# Binder variants against ClpC1

The target is the ATP-dependent Clp protease ATP-binding subunit ClpC1 from Streptomycetaceae.

Target sequence: MFEFFTDRARHAVTLAQDEAIALGHDFIGTEHLLLGLAGTDRSTAGEVLRKQGVEQARIRQETLRILEAAGVATTGGQGAKDALSSLGIDVEEIQRKADDNFGPGAFQYPRPTYTQDATKALEQTLSEAHALGHDRFGTEHILLGLLAAGEGRGLDVLNALEVDRAGLREAVLARVAGGAS

Starting minibinder: MRKLLTFKEFKKEFKAFFKEVAGFIDNLYDDNEDYEILYDEYVEFFDQGPPLREFLILSLIFL

All structures and outcomes here are computed predictions rather than measurements, and real binding may differ.

## Helix 1 and the C-terminus

Step 1 makes two replacements in the binder, Phe17Trp in helix 1 and Leu63Ile at the C-terminus, and is expected to enhance affinity greatly. Phe17 rests against the target's Glu123, whereas tryptophan, with its ring NH, forms a hydrogen bond to it. Residue 63 moves from target Phe2 to Phe107, and binder Asp34 also leaves Phe2. Binder Phe45 gains target Phe107 and Tyr109, and binder Ile57 reaches Glu123. This variant becomes the parent, the best design so far, on which further replacements are made.

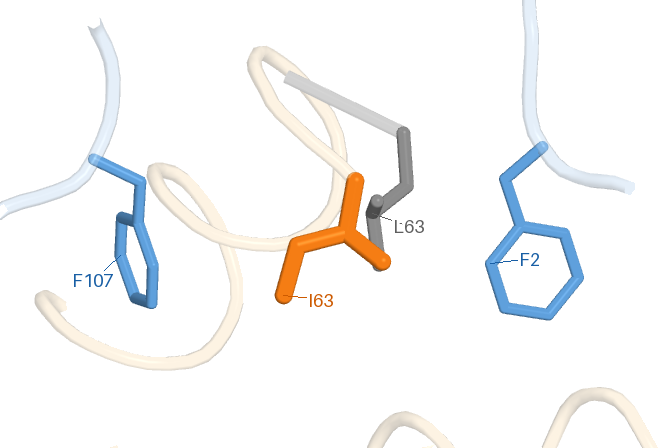
Leu63Ile beside target Phe2 and Phe107, with the old side chain in gray, the new one in orange and target residues in blue. The close-ups each come from a single predicted structure, whose polar contacts are dashed; the text goes by what most predictions agree on, which may be fewer bonds.

Step 2 applies the reversal Ile63Leu, and predicted affinity stays about the same. Leucine also lies against target Phe107, and its backbone hydrogen bonds with target Met1 and Phe2 bring no evident benefit. Since this variant differs from the start only by Phe17Trp, the tryptophan accounts for the earlier gain. The parent keeps Ile63.

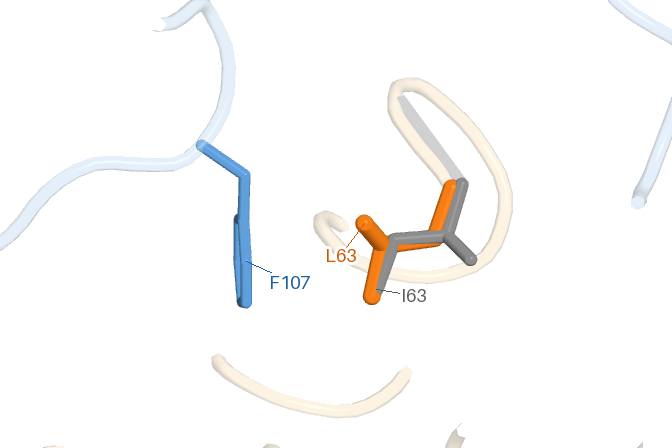
Ile63Leu shown with the target's Phe107.

## Helix 3 and the loop before it

In step 3, Ile57Arg in helix 3 is predicted to destabilize the complex severely. Isoleucine sits against target Leu122 and Glu123. Arginine forms a salt bridge with Glu123 and touches target Thr119, but gives up Leu122. The binder shifts, gaining contacts along helix 1 while its Tyr29 leaves target Met1 and Phe4 and its Phe45 leaves target Tyr109. A new charge pair apparently cannot make up for the lost nonpolar packing, and Ile57 stays.

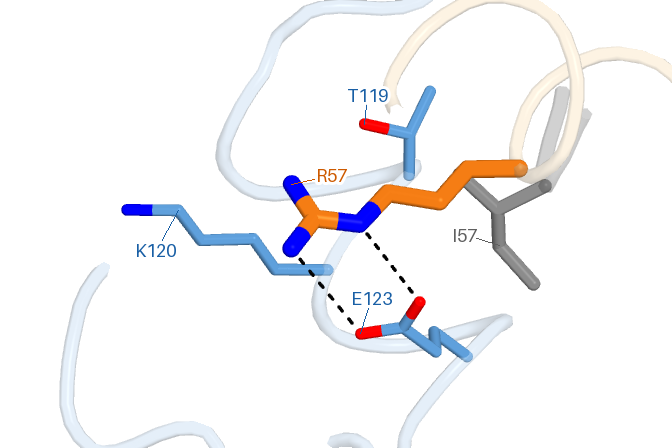
Ile57Arg near target Thr119, Lys120 and Glu123, with the old binder superimposed on the new pose.

Step 4 introduces Pro50Val in the loop before helix 3, with an essentially neutral predicted effect. Proline contacts target Tyr109, while valine meets target Arg111. Binder Phe24 takes over from Phe18 against target Leu126, and some packing on target Phe4 and Tyr109 is lost. The loop does not seem to depend on proline's rigidity, but valine offers no advantage and is not kept.

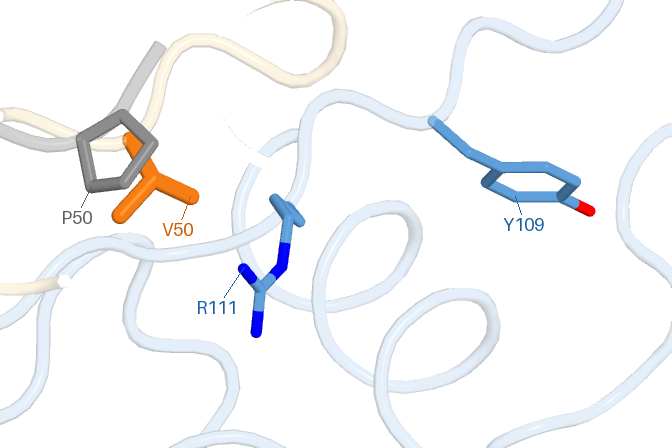
Pro50Val alongside target Tyr109 and Arg111.

Step 5 pairs Leu38Tyr in helix 2 with Phe55Arg in helix 3, and the modelled interface deteriorates sharply. In the parent, Phe55 lies against target Phe107, while Leu38 has no consistent partner on the target. The variant cannot be placed reliably, so its contacts are unknown. Exchanging an aromatic contact for a charge is a plausible cause, although the bulkier tyrosine could also contribute. Both replacements are dropped.

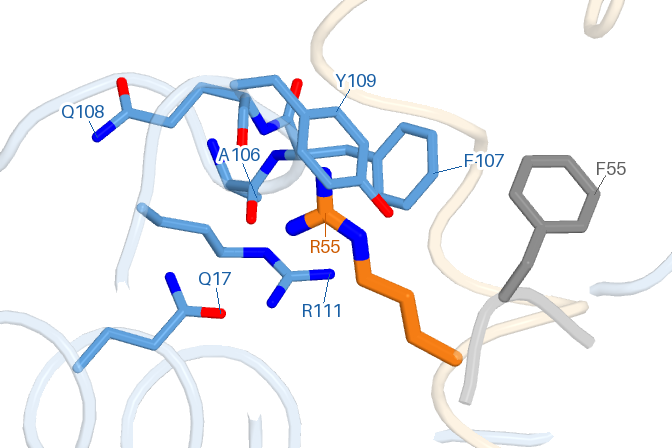
Phe55Arg overlaid on the parent's pose, with target residues including Phe107, Tyr109 and Arg111.

## The target's N-terminal region and His130

Step 6 combines Tyr29Phe, in the loop after helix 1, with Leu38Arg, and the variant is predicted to bind far more weakly. The parent's Tyr29 touches target Met1 and Phe4, but no dependable arrangement emerges for the variant. Losing the tyrosine hydroxyl may matter, as may adding a charge to helix 2. Steps 5 and 6 both enlarge residue 38, which raises suspicion without isolating it. The parent is unchanged.

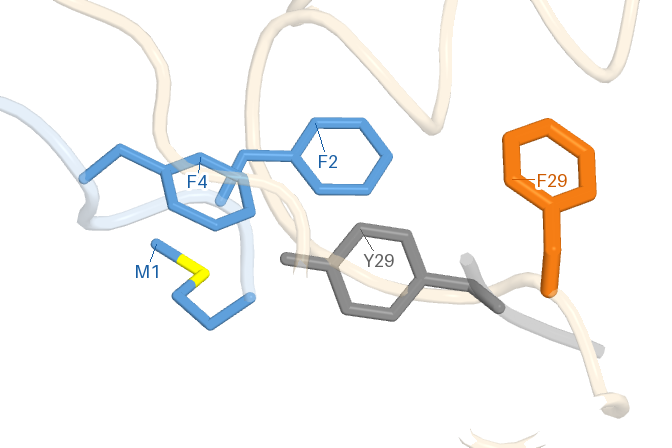
Tyr29Phe superimposed on the parent's pose beside target Met1, Phe2 and Phe4.

With Ile61Leu in helix 3, step 7 leaves expected affinity much as it was. Both isomers fit against target Phe5, Arg10 and Leu122. Leucine adds target Val13 but lacks the hydrogen bond from this residue's backbone to Arg10, and binder Tyr29 loses target Phe4. The site appears to accept either branching pattern in a nonpolar side chain of this size. Ile61 is retained.

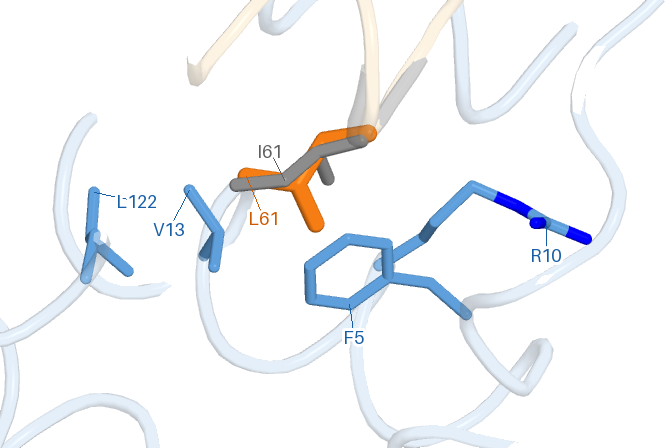
Ile61Leu among target Phe5, Arg10, Val13 and Leu122.

Step 8 makes Ala22Thr in helix 1 together with Leu38Ala, and the predicted stability of the complex hardly changes. Threonine keeps alanine's contact with target Leu126, and residue 38 still has no regular contact with the target. Elsewhere, gains such as binder Val21 on Leu126 accompany losses such as binder Tyr29 on target Met1. In this pairing, a little more bulk at 22 and less at 38 seem acceptable. Neither is carried forward.

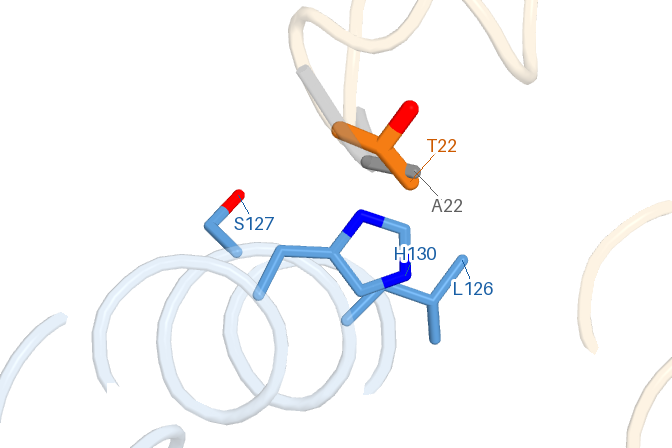
Ala22Thr next to target Leu126, Ser127 and His130.

For Gly23Gln in step 9, the predicted effect is strongly negative. Gly23, just beyond helix 1, only grazes target His130, and the variant's position on the target is too uncertain to interpret. So slight a contact does not explain the loss. Glycine can adopt backbone angles that strain other residues, and the loop may need that freedom. The parent keeps it.

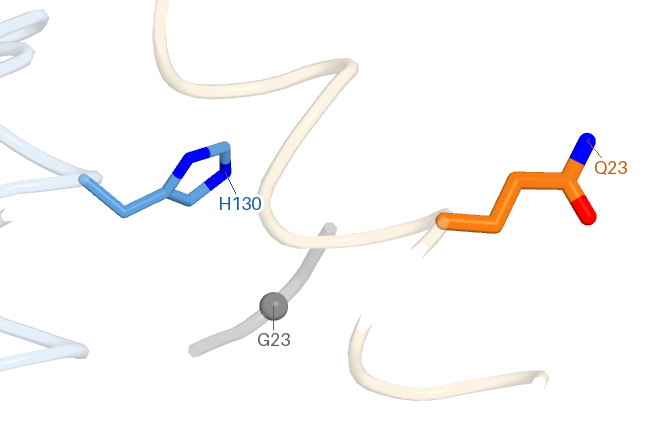
Gly23Gln laid over the parent's pose near target His130.

Step 10 changes the next residue, Phe24Thr, and the modelled interface improves. Threonine contacts target His130, as phenylalanine does. The differences lie elsewhere: binder Val21, Asn27 and Glu54 gain packing on target Leu126, Phe4 and Thr113, respectively, while binder Ile57 loses target Glu123. A smaller, more polar side chain may let the loop and its neighbours settle closer to the target. The Thr24 variant becomes the parent.

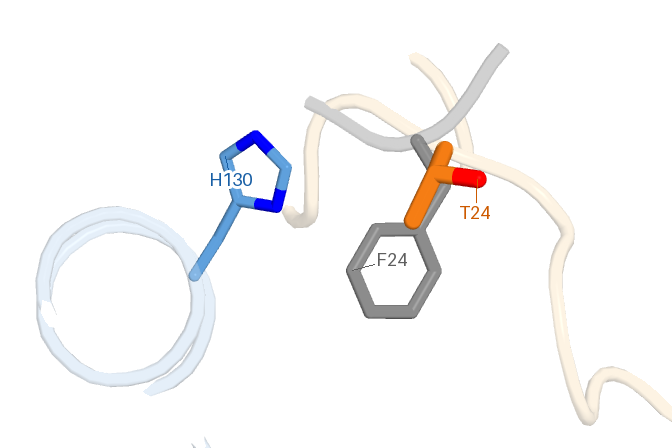
Phe24Thr beside the target's His130.

## Helix 3 and its flanks

Step 11 joins Pro50Phe with Ile61Glu and is expected to reduce affinity greatly. In the parent, Pro50 meets target Tyr109, and Ile61 nestles among target Phe5, Arg10, Val13 and Leu122. No trustworthy binding geometry is found for the variant. Burying a carboxylate in that largely nonpolar site would probably be costly even with Arg10 nearby, but a penalty from the large ring at 50 cannot be excluded. Neither replacement is kept.

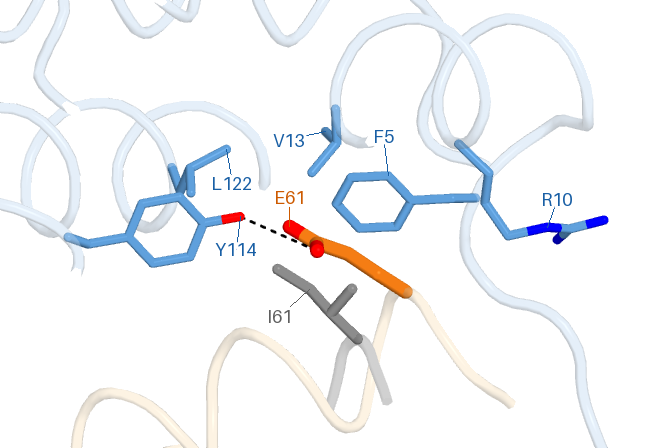
Ile61Glu with target Phe5, Arg10, Val13, Tyr114 and Leu122.

In step 12, Arg53Asn and Ser59Glu, both in helix 3, together make little difference to predicted binding. The salt bridge from Arg53 to target Glu123 becomes a hydrogen bond from asparagine. Ser59 only brushes target Phe107, and glutamate there finds no lasting partner. A neutral hydrogen bond donor at 53 thus appears sufficient, at least in this combination. The parent stays as it is.

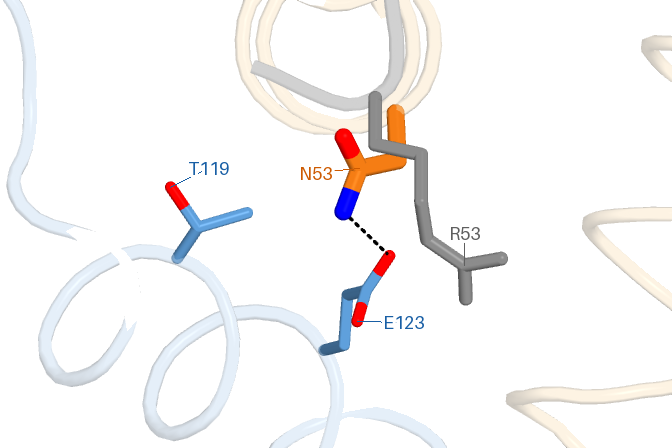
Arg53Asn near target Thr119 and Glu123.

Step 13 brings Ala22Leu in helix 1 and Phe62Trp in helix 3, a pair predicted to destabilize the complex markedly. Leucine keeps target Leu126 and extends to His130, while tryptophan keeps target Arg10 and Val13 but loses Phe107. Binder Phe18 also parts from Leu126, and binder Leu60 from target Phe5. Extra bulk at one or both positions may hold neighbouring side chains off the target. The pair is discarded.

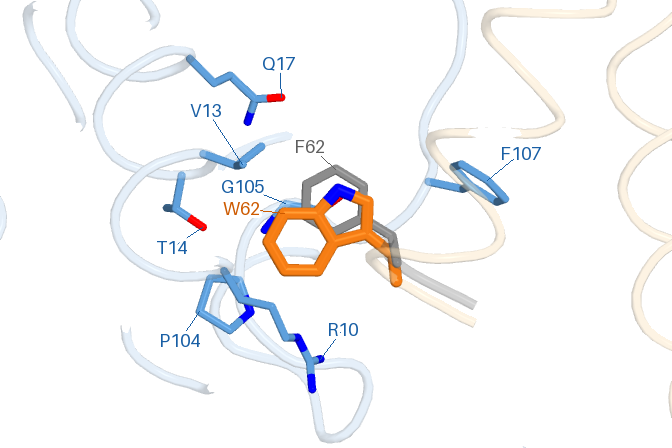
Phe62Trp amid target residues including Arg10, Val13, Thr14 and Phe107.

Step 14 tries Ile63Leu on the current parent, and the modelled interface is about as good as before. Either side chain lies against target Phe107, with no contact changes elsewhere. As in step 2, the terminal position seems indifferent to the choice between these isomers, and Ile63 remains.

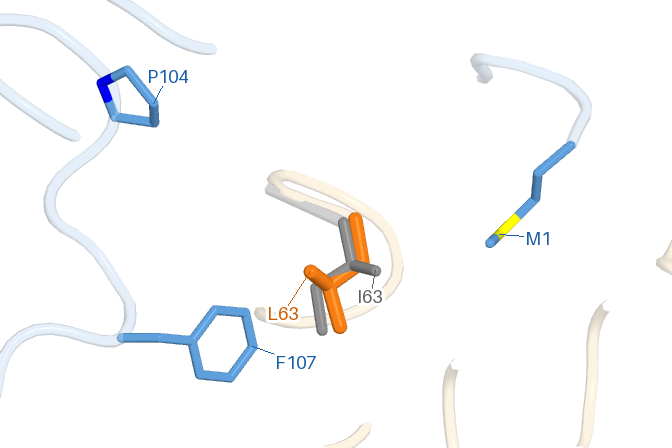
Ile63Leu with target Met1, Pro104 and Phe107.

Step 15 makes Phe62Trp alone, and the variant is predicted to bind about as tightly as the parent. The larger ring holds on to target Arg10 and Val13 and trades target Phe107 for Thr14. This points to Ala22Leu, alone or in combination with the tryptophan, as the source of the loss in step 13. Position 22 probably has room for threonine but too little for leucine. Phe62 is retained.

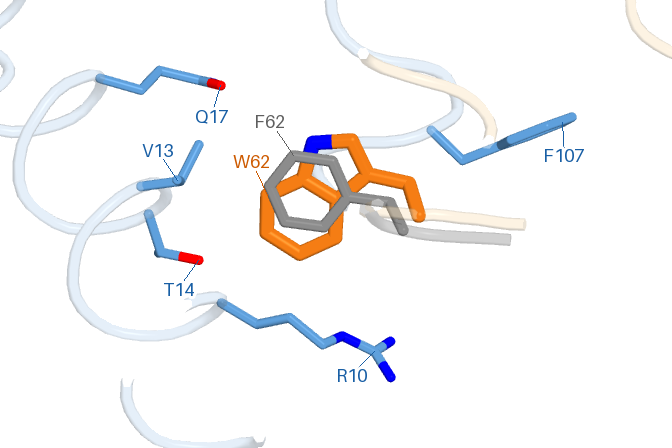
Phe62Trp beside target Arg10, Val13, Thr14, Gln17 and Phe107.

## Helix 2 and the target's Phe107–Tyr109 loop

Glu41Gln in helix 2, step 16, has no appreciable predicted effect. Glutamate makes only marginal contact with target Phe107, and glutamine makes none that persists. Removing the charge while keeping the shape seems to matter little at this edge of the interface. The parent keeps Glu41.

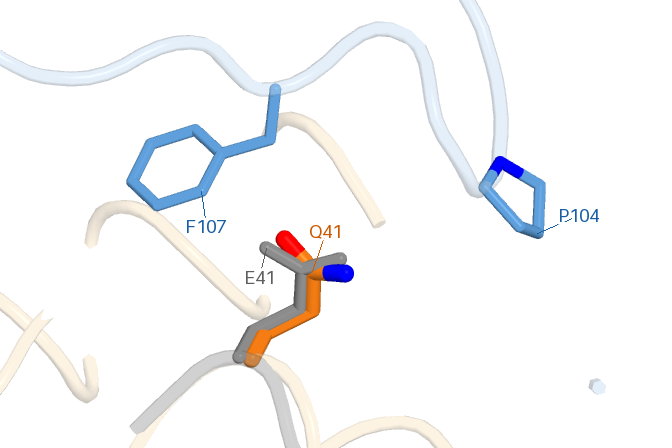
Glu41Gln near target Pro104 and Phe107.

Step 17 places Phe45Val one turn further along the helix and is expected to enhance affinity. Valine packs against target Tyr109 just as phenylalanine does, and the only other change is that binder Glu54 leaves target Thr113. The contacts do not explain the gain, though a compact side chain may fit more easily against this target loop. Val45 is carried forward.

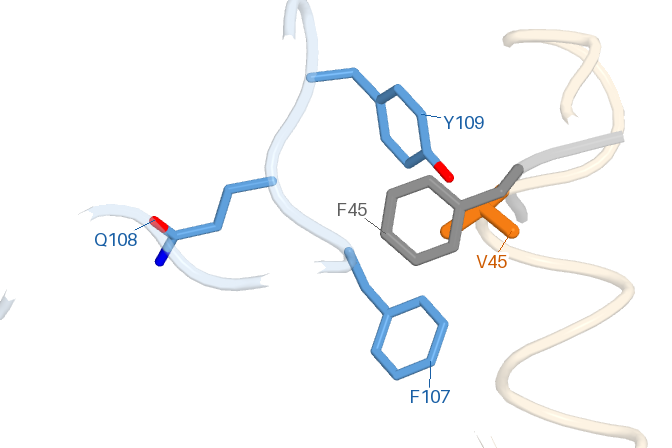
Phe45Val alongside target Phe107, Gln108 and Tyr109.

## The whole interface

The best design overall is the step 17 variant, which carries Phe17Trp, Phe24Thr, Phe45Val and Leu63Ile. Its interface is modelled with confidence, and it is predicted to bind far more tightly than the start.

Final sequence: MRKLLTFKEFKKEFKAWFKEVAGTIDNLYDDNEDYEILYDEYVEVFDQGPPLREFLILSLIFI

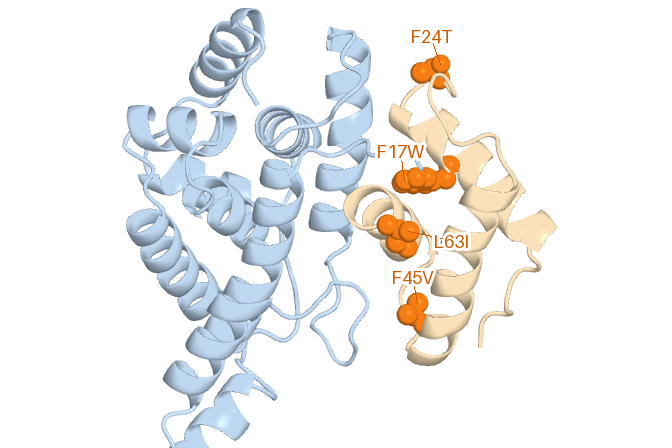
The final complex, with the target in pale blue, the binder in pale orange and side chains that differ from the start as orange spheres.

The predictions favor a broad nonpolar surface with polar partners for target Glu123. On the binder, those partners are tryptophan at 17, the source of the largest gain, and a donor at 53, either arginine or, in the one pairing tried, asparagine. Binder Phe18, Val21 and a small residue at 22 cover target Leu126. Beside target His130, the preferred binder residues are glycine at 23 and threonine rather than phenylalanine at 24.

Along helix 3, the predictions favor isoleucine at 57 against target Leu122, isoleucine or leucine at 61 against target Phe5, Arg10 and Leu122, and an aromatic ring at 62 against target Arg10 and Val13. Binder Phe55, Leu58 and either isoleucine or leucine at 63 meet target Phe107, while valine is preferred to phenylalanine at 45 against target Tyr109. In the final model, binder Tyr29 lies on the target's N-terminus, and binder Glu54 pairs with target Arg111 and the backbone of Tyr114, although neither position is tested alone.

The clearest things to avoid are arginine at binder position 57 and glutamine at 23. On the less certain evidence of paired replacements, the predictions also disfavor leucine at 22, a charge at 55 or 61, and a larger side chain at 38.